Designing a minibinder for a RadC-like JAB domain

The chemical problem at this site is to cover a largely oily, aromatic helical surface while accommodating the charged and polar groups around it. The target is a RadC-like JAB domain-containing protein from Cytophagales, possibly just one domain of it. Every structure here is computed, as is every gain or loss in binding; none is measured.

Target sequence: MEKHYPLPRDEVKSVREAIQKIRYENIEHLYVFKNGKQFRRYIGEESYVNLPLEYLFELKDTDVVHNHPTGNTFSIDDVYSAVNYNLKGLIVVTTQFIYSIKRPETGWDINFEDEFIQYIMNSCEKNAREMVEKHVTQFQIIHEEKEILFLHFLWVFFFNMFNIEYAKKEHPKYSI

Starting 64-residue binder: MDWFRFTFDADFFWFLLRLRRRGYPPGRVRRFLRRLREQLERFGQMSEESREELDELEDELDRA

The binder approaches with an N-terminal loop and two helices joined by a second loop. Its helices meet the target's F116, Y119, I120, M161 and F162, with the target's acidic D114 and E115 alongside. All edits are to the binder. Each candidate is compared with the template, the best design so far, and its edits carry forward only if it becomes the new template.

Do Y24M and R28K undermine what the template already does well against the target?

Prediction: Yes, severely. In the template, Y24 in the connecting loop hydrogen-bonds to the target's D114, R28 in helix 2 forms a salt bridge with it, and both lie against the target's F116. Methionine lacks tyrosine's hydroxyl and lysine is shorter than arginine, which may loosen this grip, but the candidate has no reliable pose to inspect.

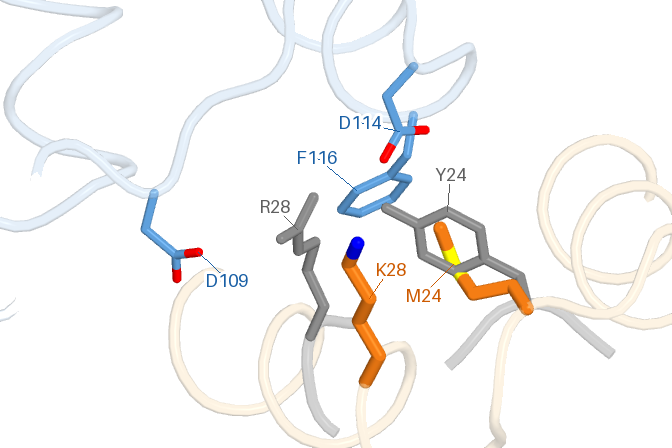
Y24M and R28K near target D109, D114 and F116, with old side chains gray, new ones orange and target residues blue. These views use one predicted model apiece and draw its polar contacts as dashes; only those that persist from model to model count as bonds in the text.

Would the F12Y and L36I candidate bind more weakly than the template, or more strongly?

Prediction: Much more weakly, most likely. F12 in helix 1 rests on the target's Y119 and makes a backbone hydrogen bond to it, while L36 in helix 2 meets the target's M161. An added hydroxyl or a shifted branch could disturb these oily contacts, though the new placement is uncertain.

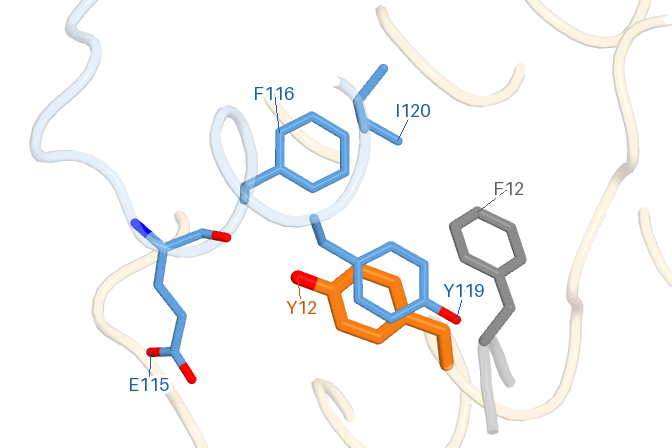
F12Y laid onto the earlier pose, near target F116, Y119 and I120.

Which word fits binding with F15L and R22K: stronger or weaker?

Prediction: Weaker. Both helix 1 positions keep their partners: leucine still touches the target's E115, F116 and Y119, and lysine still pairs with E115. However, the binder's F12 loses its hydrogen bond, L16 leaves target F116, and F6 slides from target I120 to Y119, suggesting a less favorable seating.

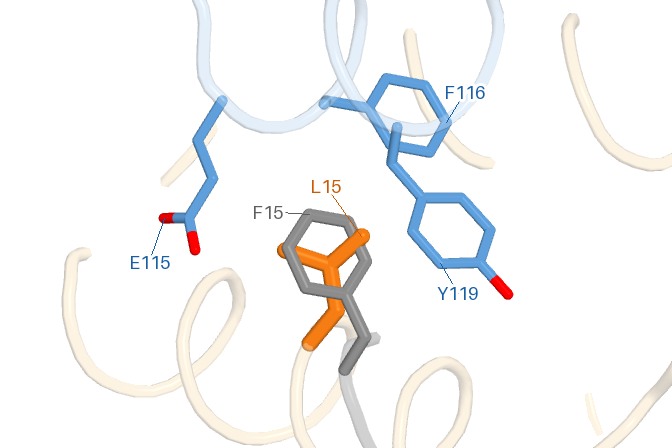
F15L beside target E115, F116 and Y119.

In which direction, if any, does binding move with R31K and R35M?

Prediction: Downward. In helix 2, R31 has no consistent partner, whereas R35 hydrogen-bonds to the target's N160 and lies along M161 and N163. Methionine cannot donate those bonds, but with no dependable pose the cause remains open.

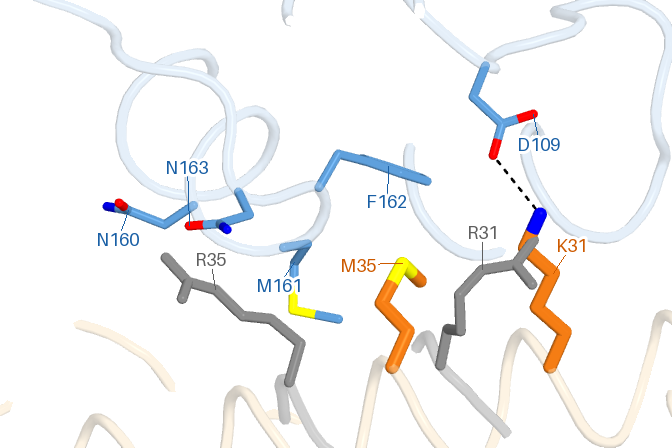
R35M and R31K near target D109, N160, M161 and N163.

Does pairing Y24M with F32I undermine the template's hold?

Prediction: Yes, badly. F32 in helix 2 spans the target's F116, I120, M161 and F162, a reach isoleucine probably cannot match. The bond from Y24 to target D114 is also forfeited, and no trustworthy pose emerges. Y24M has now appeared in two large losses, though never alone.

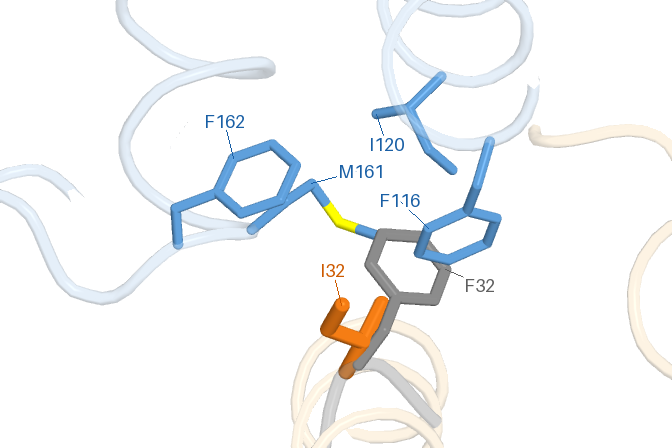
F32I among target F116, I120, M161 and F162.

Would M1Q with F32V bind more weakly or more strongly?

Prediction: More weakly, most likely. The binder's M1 only grazes the target's H135, and glutamine finds no lasting partner. V32 keeps the target's F116, M161 and F162 but misses I120, although the binder's F6 gains M161. A small side chain plausibly underfills this hydrophobic patch.

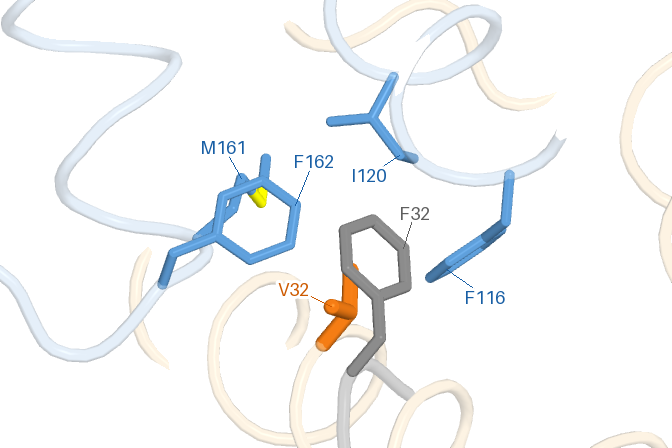
F32V among target F116, I120, M161 and F162.

Is binding stronger or weaker with T7I and Q39V?

Prediction: Stronger, and this becomes the template. In the N-terminal loop, T7 merely brushes the target's N127, whereas isoleucine settles against I120, an oily match. V39 in helix 2 gives up glutamine's hydrogen bond to target N160 but stays in contact. The binder's W3 moves from target F153 to M131 and F157, replacing R5 as backbone partner of N127, and R5 leaves the like-charged target K134. Better burial and less repulsion may both contribute.

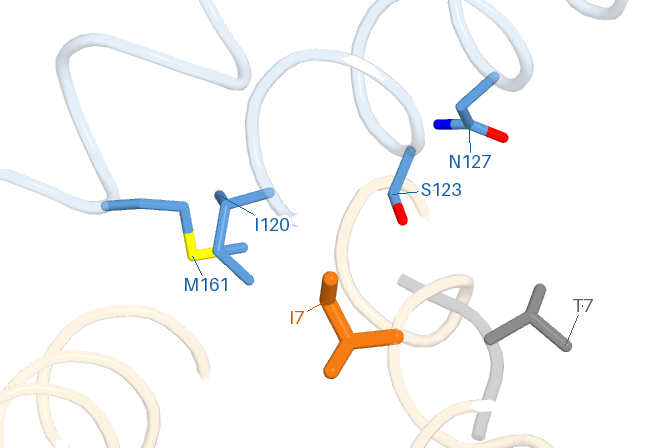
T7I near target I120, S123, N127 and M161.

Which way does binding go with L16I and R35N?

Prediction: Upward, and both edits join the template. I16 in helix 1 touches the target's F116 as leucine does. R35, already without its hydrogen bonds in the outgoing template, lies on target M161 and N163; asparagine only skims that region. The binder's R31 gains a salt bridge to target D109, which may explain the improvement better than either edited residue's contacts.

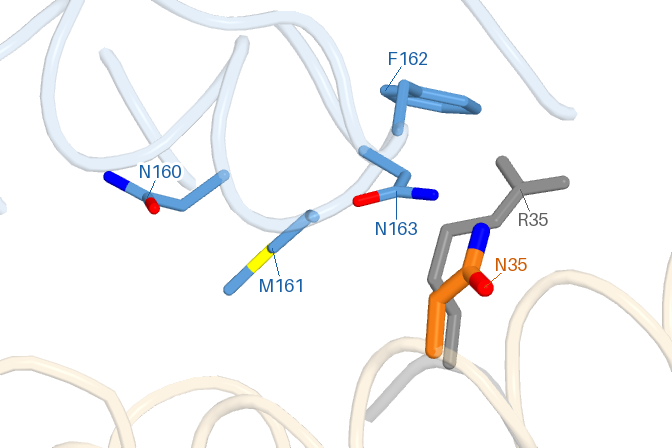
R35N beside target N160, M161, F162 and N163.

Do L19E and F43S undermine the template?

Prediction: Yes, greatly. L19 in helix 1 lies against the target's E115 and F116, so glutamate would bring negative charge beside an acid and an oily ring. Serine also removes the ring that F43 in helix 2 rests on target N160. Either could matter, and the pose is unresolved.

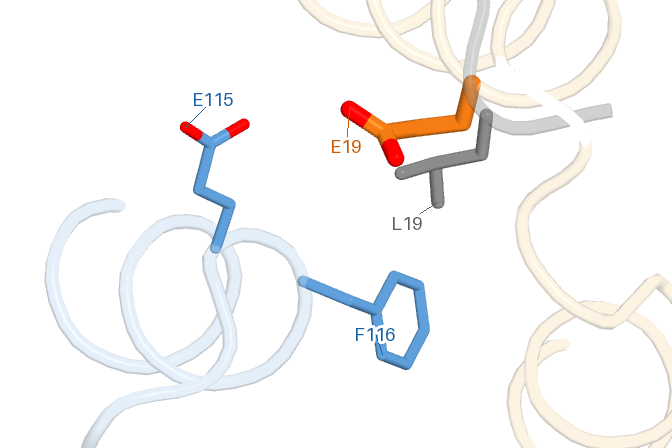
L19E beside target E115 and F116.

Would F6I with R28K bind more weakly or more strongly?

Prediction: More weakly, most likely. The loop residue F6 reaches the target's S123, C124, N127, F157 and M161, while isoleucine meets only K126 and N127. K28 loses arginine's salt bridge, by now with target D109, and hardly reaches D114 and F116. A new bridge from the binder's R5 to target E130 apparently cannot compensate.

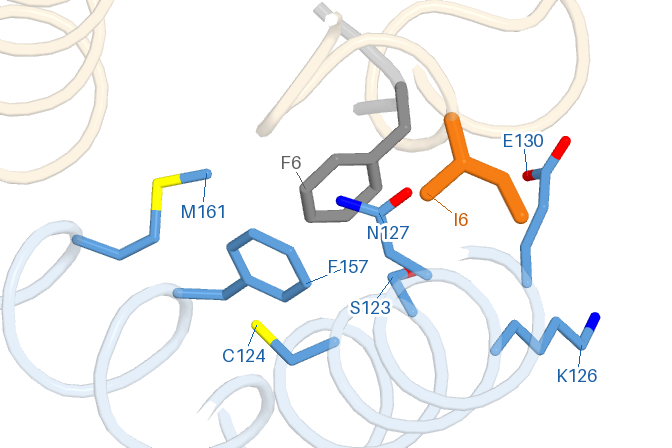
F6I near target S123, K126, N127, F157 and M161.

Which describes binding with F4P and V29Q, stronger or weaker?

Prediction: Far weaker. The loop residue F4 covers the target's F157, N160 and M161, while V29 in helix 2 has no regular target contact. Proline restricts the backbone and glutamine replaces an oily group with a polar one, but without a credible pose neither can be singled out.

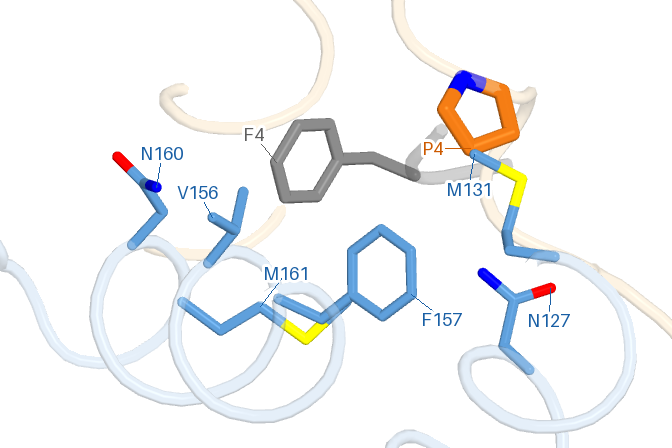
F4P laid onto the earlier pose, near target F157, N160 and M161.

What is the direction of any binding change with F12L and F43L?

Prediction: Sharply downward. L12 retains both the packing and the backbone bond with target Y119, but L43 falls away from target N160. The binder's loop rearranges too: F6 and I7 gain contacts, while W3 leaves target M131 and F4 leaves F157 and N160. Leucine may be a poor substitute for a flat ring at either position.

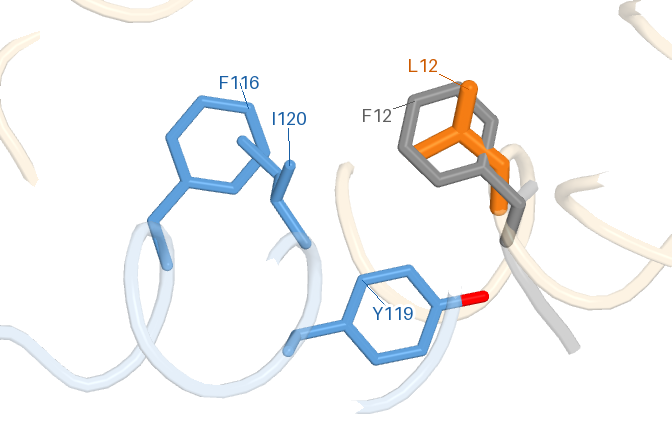
F12L near target F116, Y119 and I120.

Do F6P and Y24A undermine what the template does well?

Prediction: Yes, heavily. P6 keeps only the target's N127 from phenylalanine's broad footprint. A24 loses the target's D114 and F116, and the binder's R28 parts from target D109. Removing a ring from each loop seems to loosen both ends of the interface.

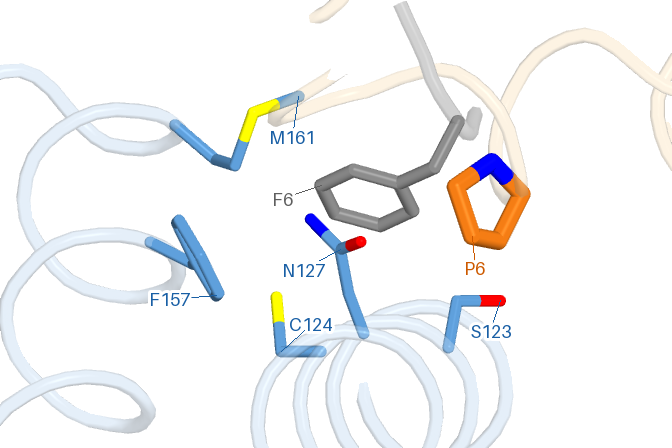
F6P near target S123, C124, N127, F157 and M161.

Would M1V with F12M bind more weakly or more strongly?

Prediction: Much more weakly, most likely. V1 sits on the target's M131, which methionine only grazes, and M12 keeps target Y119 while adding I120. The binder's F6 loses target S123 and F43 loses N160, but these changes hardly explain so large a drop. The ring at position 12 may offer a shape that a flexible chain lacks.

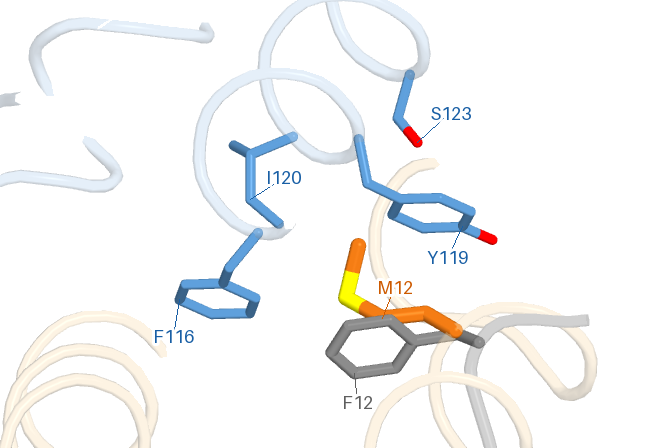
F12M near target F116, Y119, I120 and S123.

Is binding stronger or weaker when F4P accompanies F15L?

Prediction: Stronger, making this the template. P4 keeps the target's F157 and M161 and trades N160 for N127; L15 retains E115, F116 and Y119. The binder's M1 gains target F153 and F157 and its D2 backbone bonds to N127, although W3 and F6 shed some contacts. Proline may favor this new loop arrangement. Each edit appears earlier in a losing pair, so its value seems to depend on its partner and template.

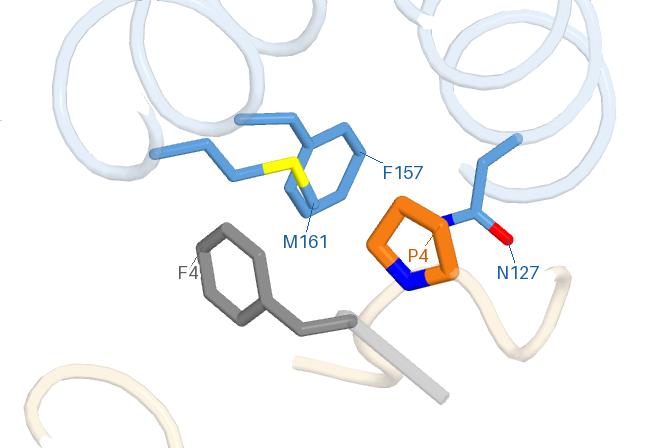
F4P, with the old binder laid onto the new pose, near target N127, F157 and M161.

Which way does binding move with L19E and R28K?

Prediction: Steeply downward. In the template, L19 covers the target's F116 and R28 pairs with its D109. No convincing pose remains, and both edits recur from earlier losses. Placing a carboxylate against F116, near the target's acids, is a plausible cost.

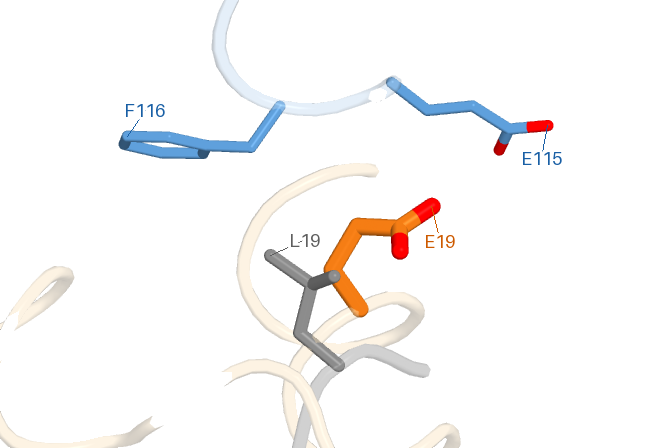
L19E beside target E115 and F116.

Do F6I and F12Y undermine the template's grip?

Prediction: Yes, substantially. F6 now lies on the target's Y119, I120, S123 and M161, and F12 on its F116 and Y119. Shrinking one side chain and adding a hydroxyl to the other may disrupt their shared patch, though the candidate cannot be placed with confidence.

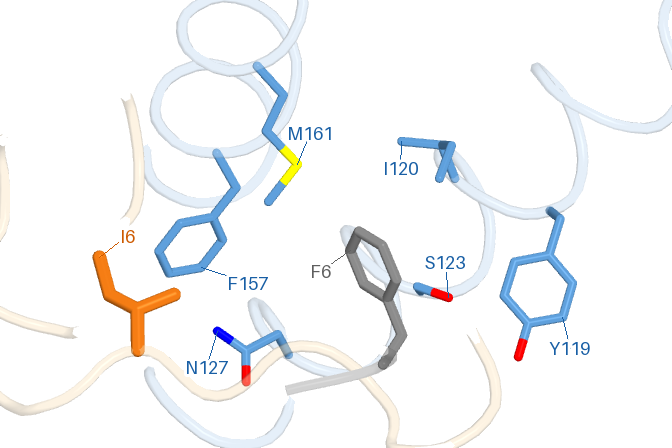
F6I laid onto the earlier pose, near target Y119, I120, S123 and M161.

Would W3E with F12Y bind more weakly or more strongly?

Prediction: Far more weakly, most likely. The loop residue W3 covers the target's V156, F157, N160 and M161, a mostly oily surface ill suited to glutamate. F12Y again adds polarity near target F116 and Y119. The pose is doubtful, so the edits' shares are unknown.

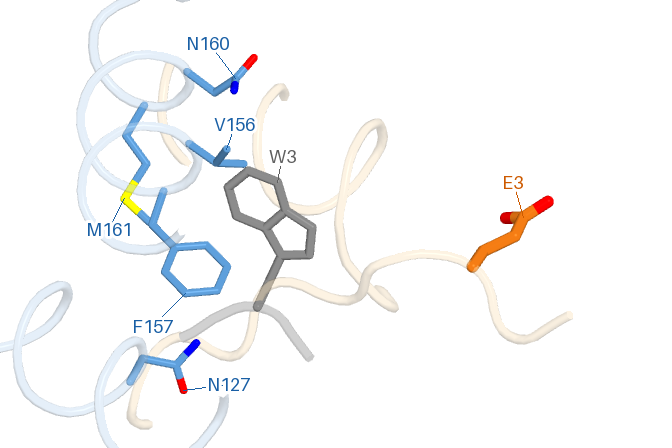
W3E laid onto the earlier pose, near target V156, F157, N160 and M161.

The best design overall carries F4P, T7I, F15L, L16I, R35N and Q39V. It is predicted to bind far better than the start, with a confidently modelled interface.

Final sequence: MDWPRFIFDADFFWLILRLRRRGYPPGRVRRFLRNLREVLERFGQMSEESREELDELEDELDRA

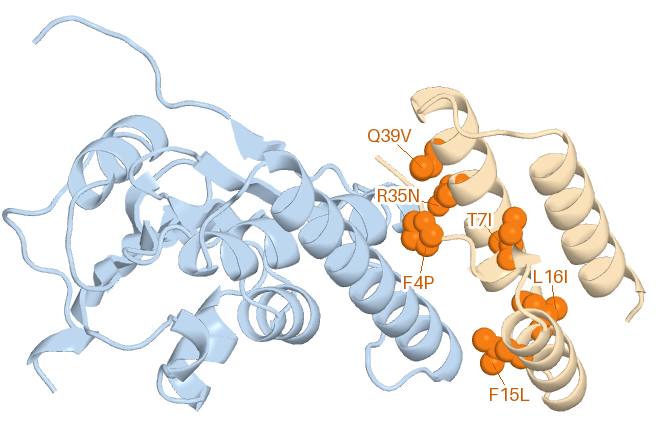
The final complex, with the target pale blue, the binder pale orange and side chains that differ from the start as orange spheres.

What does this target want? Edits come in pairs, so lessons about single positions are inferences. The predictions favor an aromatic core, with binder F6, F12 and F32 covering the target's F116, Y119, I120, M161 and F162. Every candidate replacing one of these rings fares worse. Oily binder residues L15, L19 and L36 surround them, while M1, W3 and P4 cover the patch around target F157.

At the rim, the predictions favor complementary polar groups: binder Y24 bonding to target D114, R22 pairing with E115, R28 with D109, and a loop backbone bond to N127. Binder positions 35 and 39 can do without their original hydrogen bonds. The changes to avoid are shrinking the core rings, adding a hydroxyl at 12, stripping Y24 or R28 of its polar partner, and putting acids at binder positions 3 or 19, where the target offers hydrophobic surface.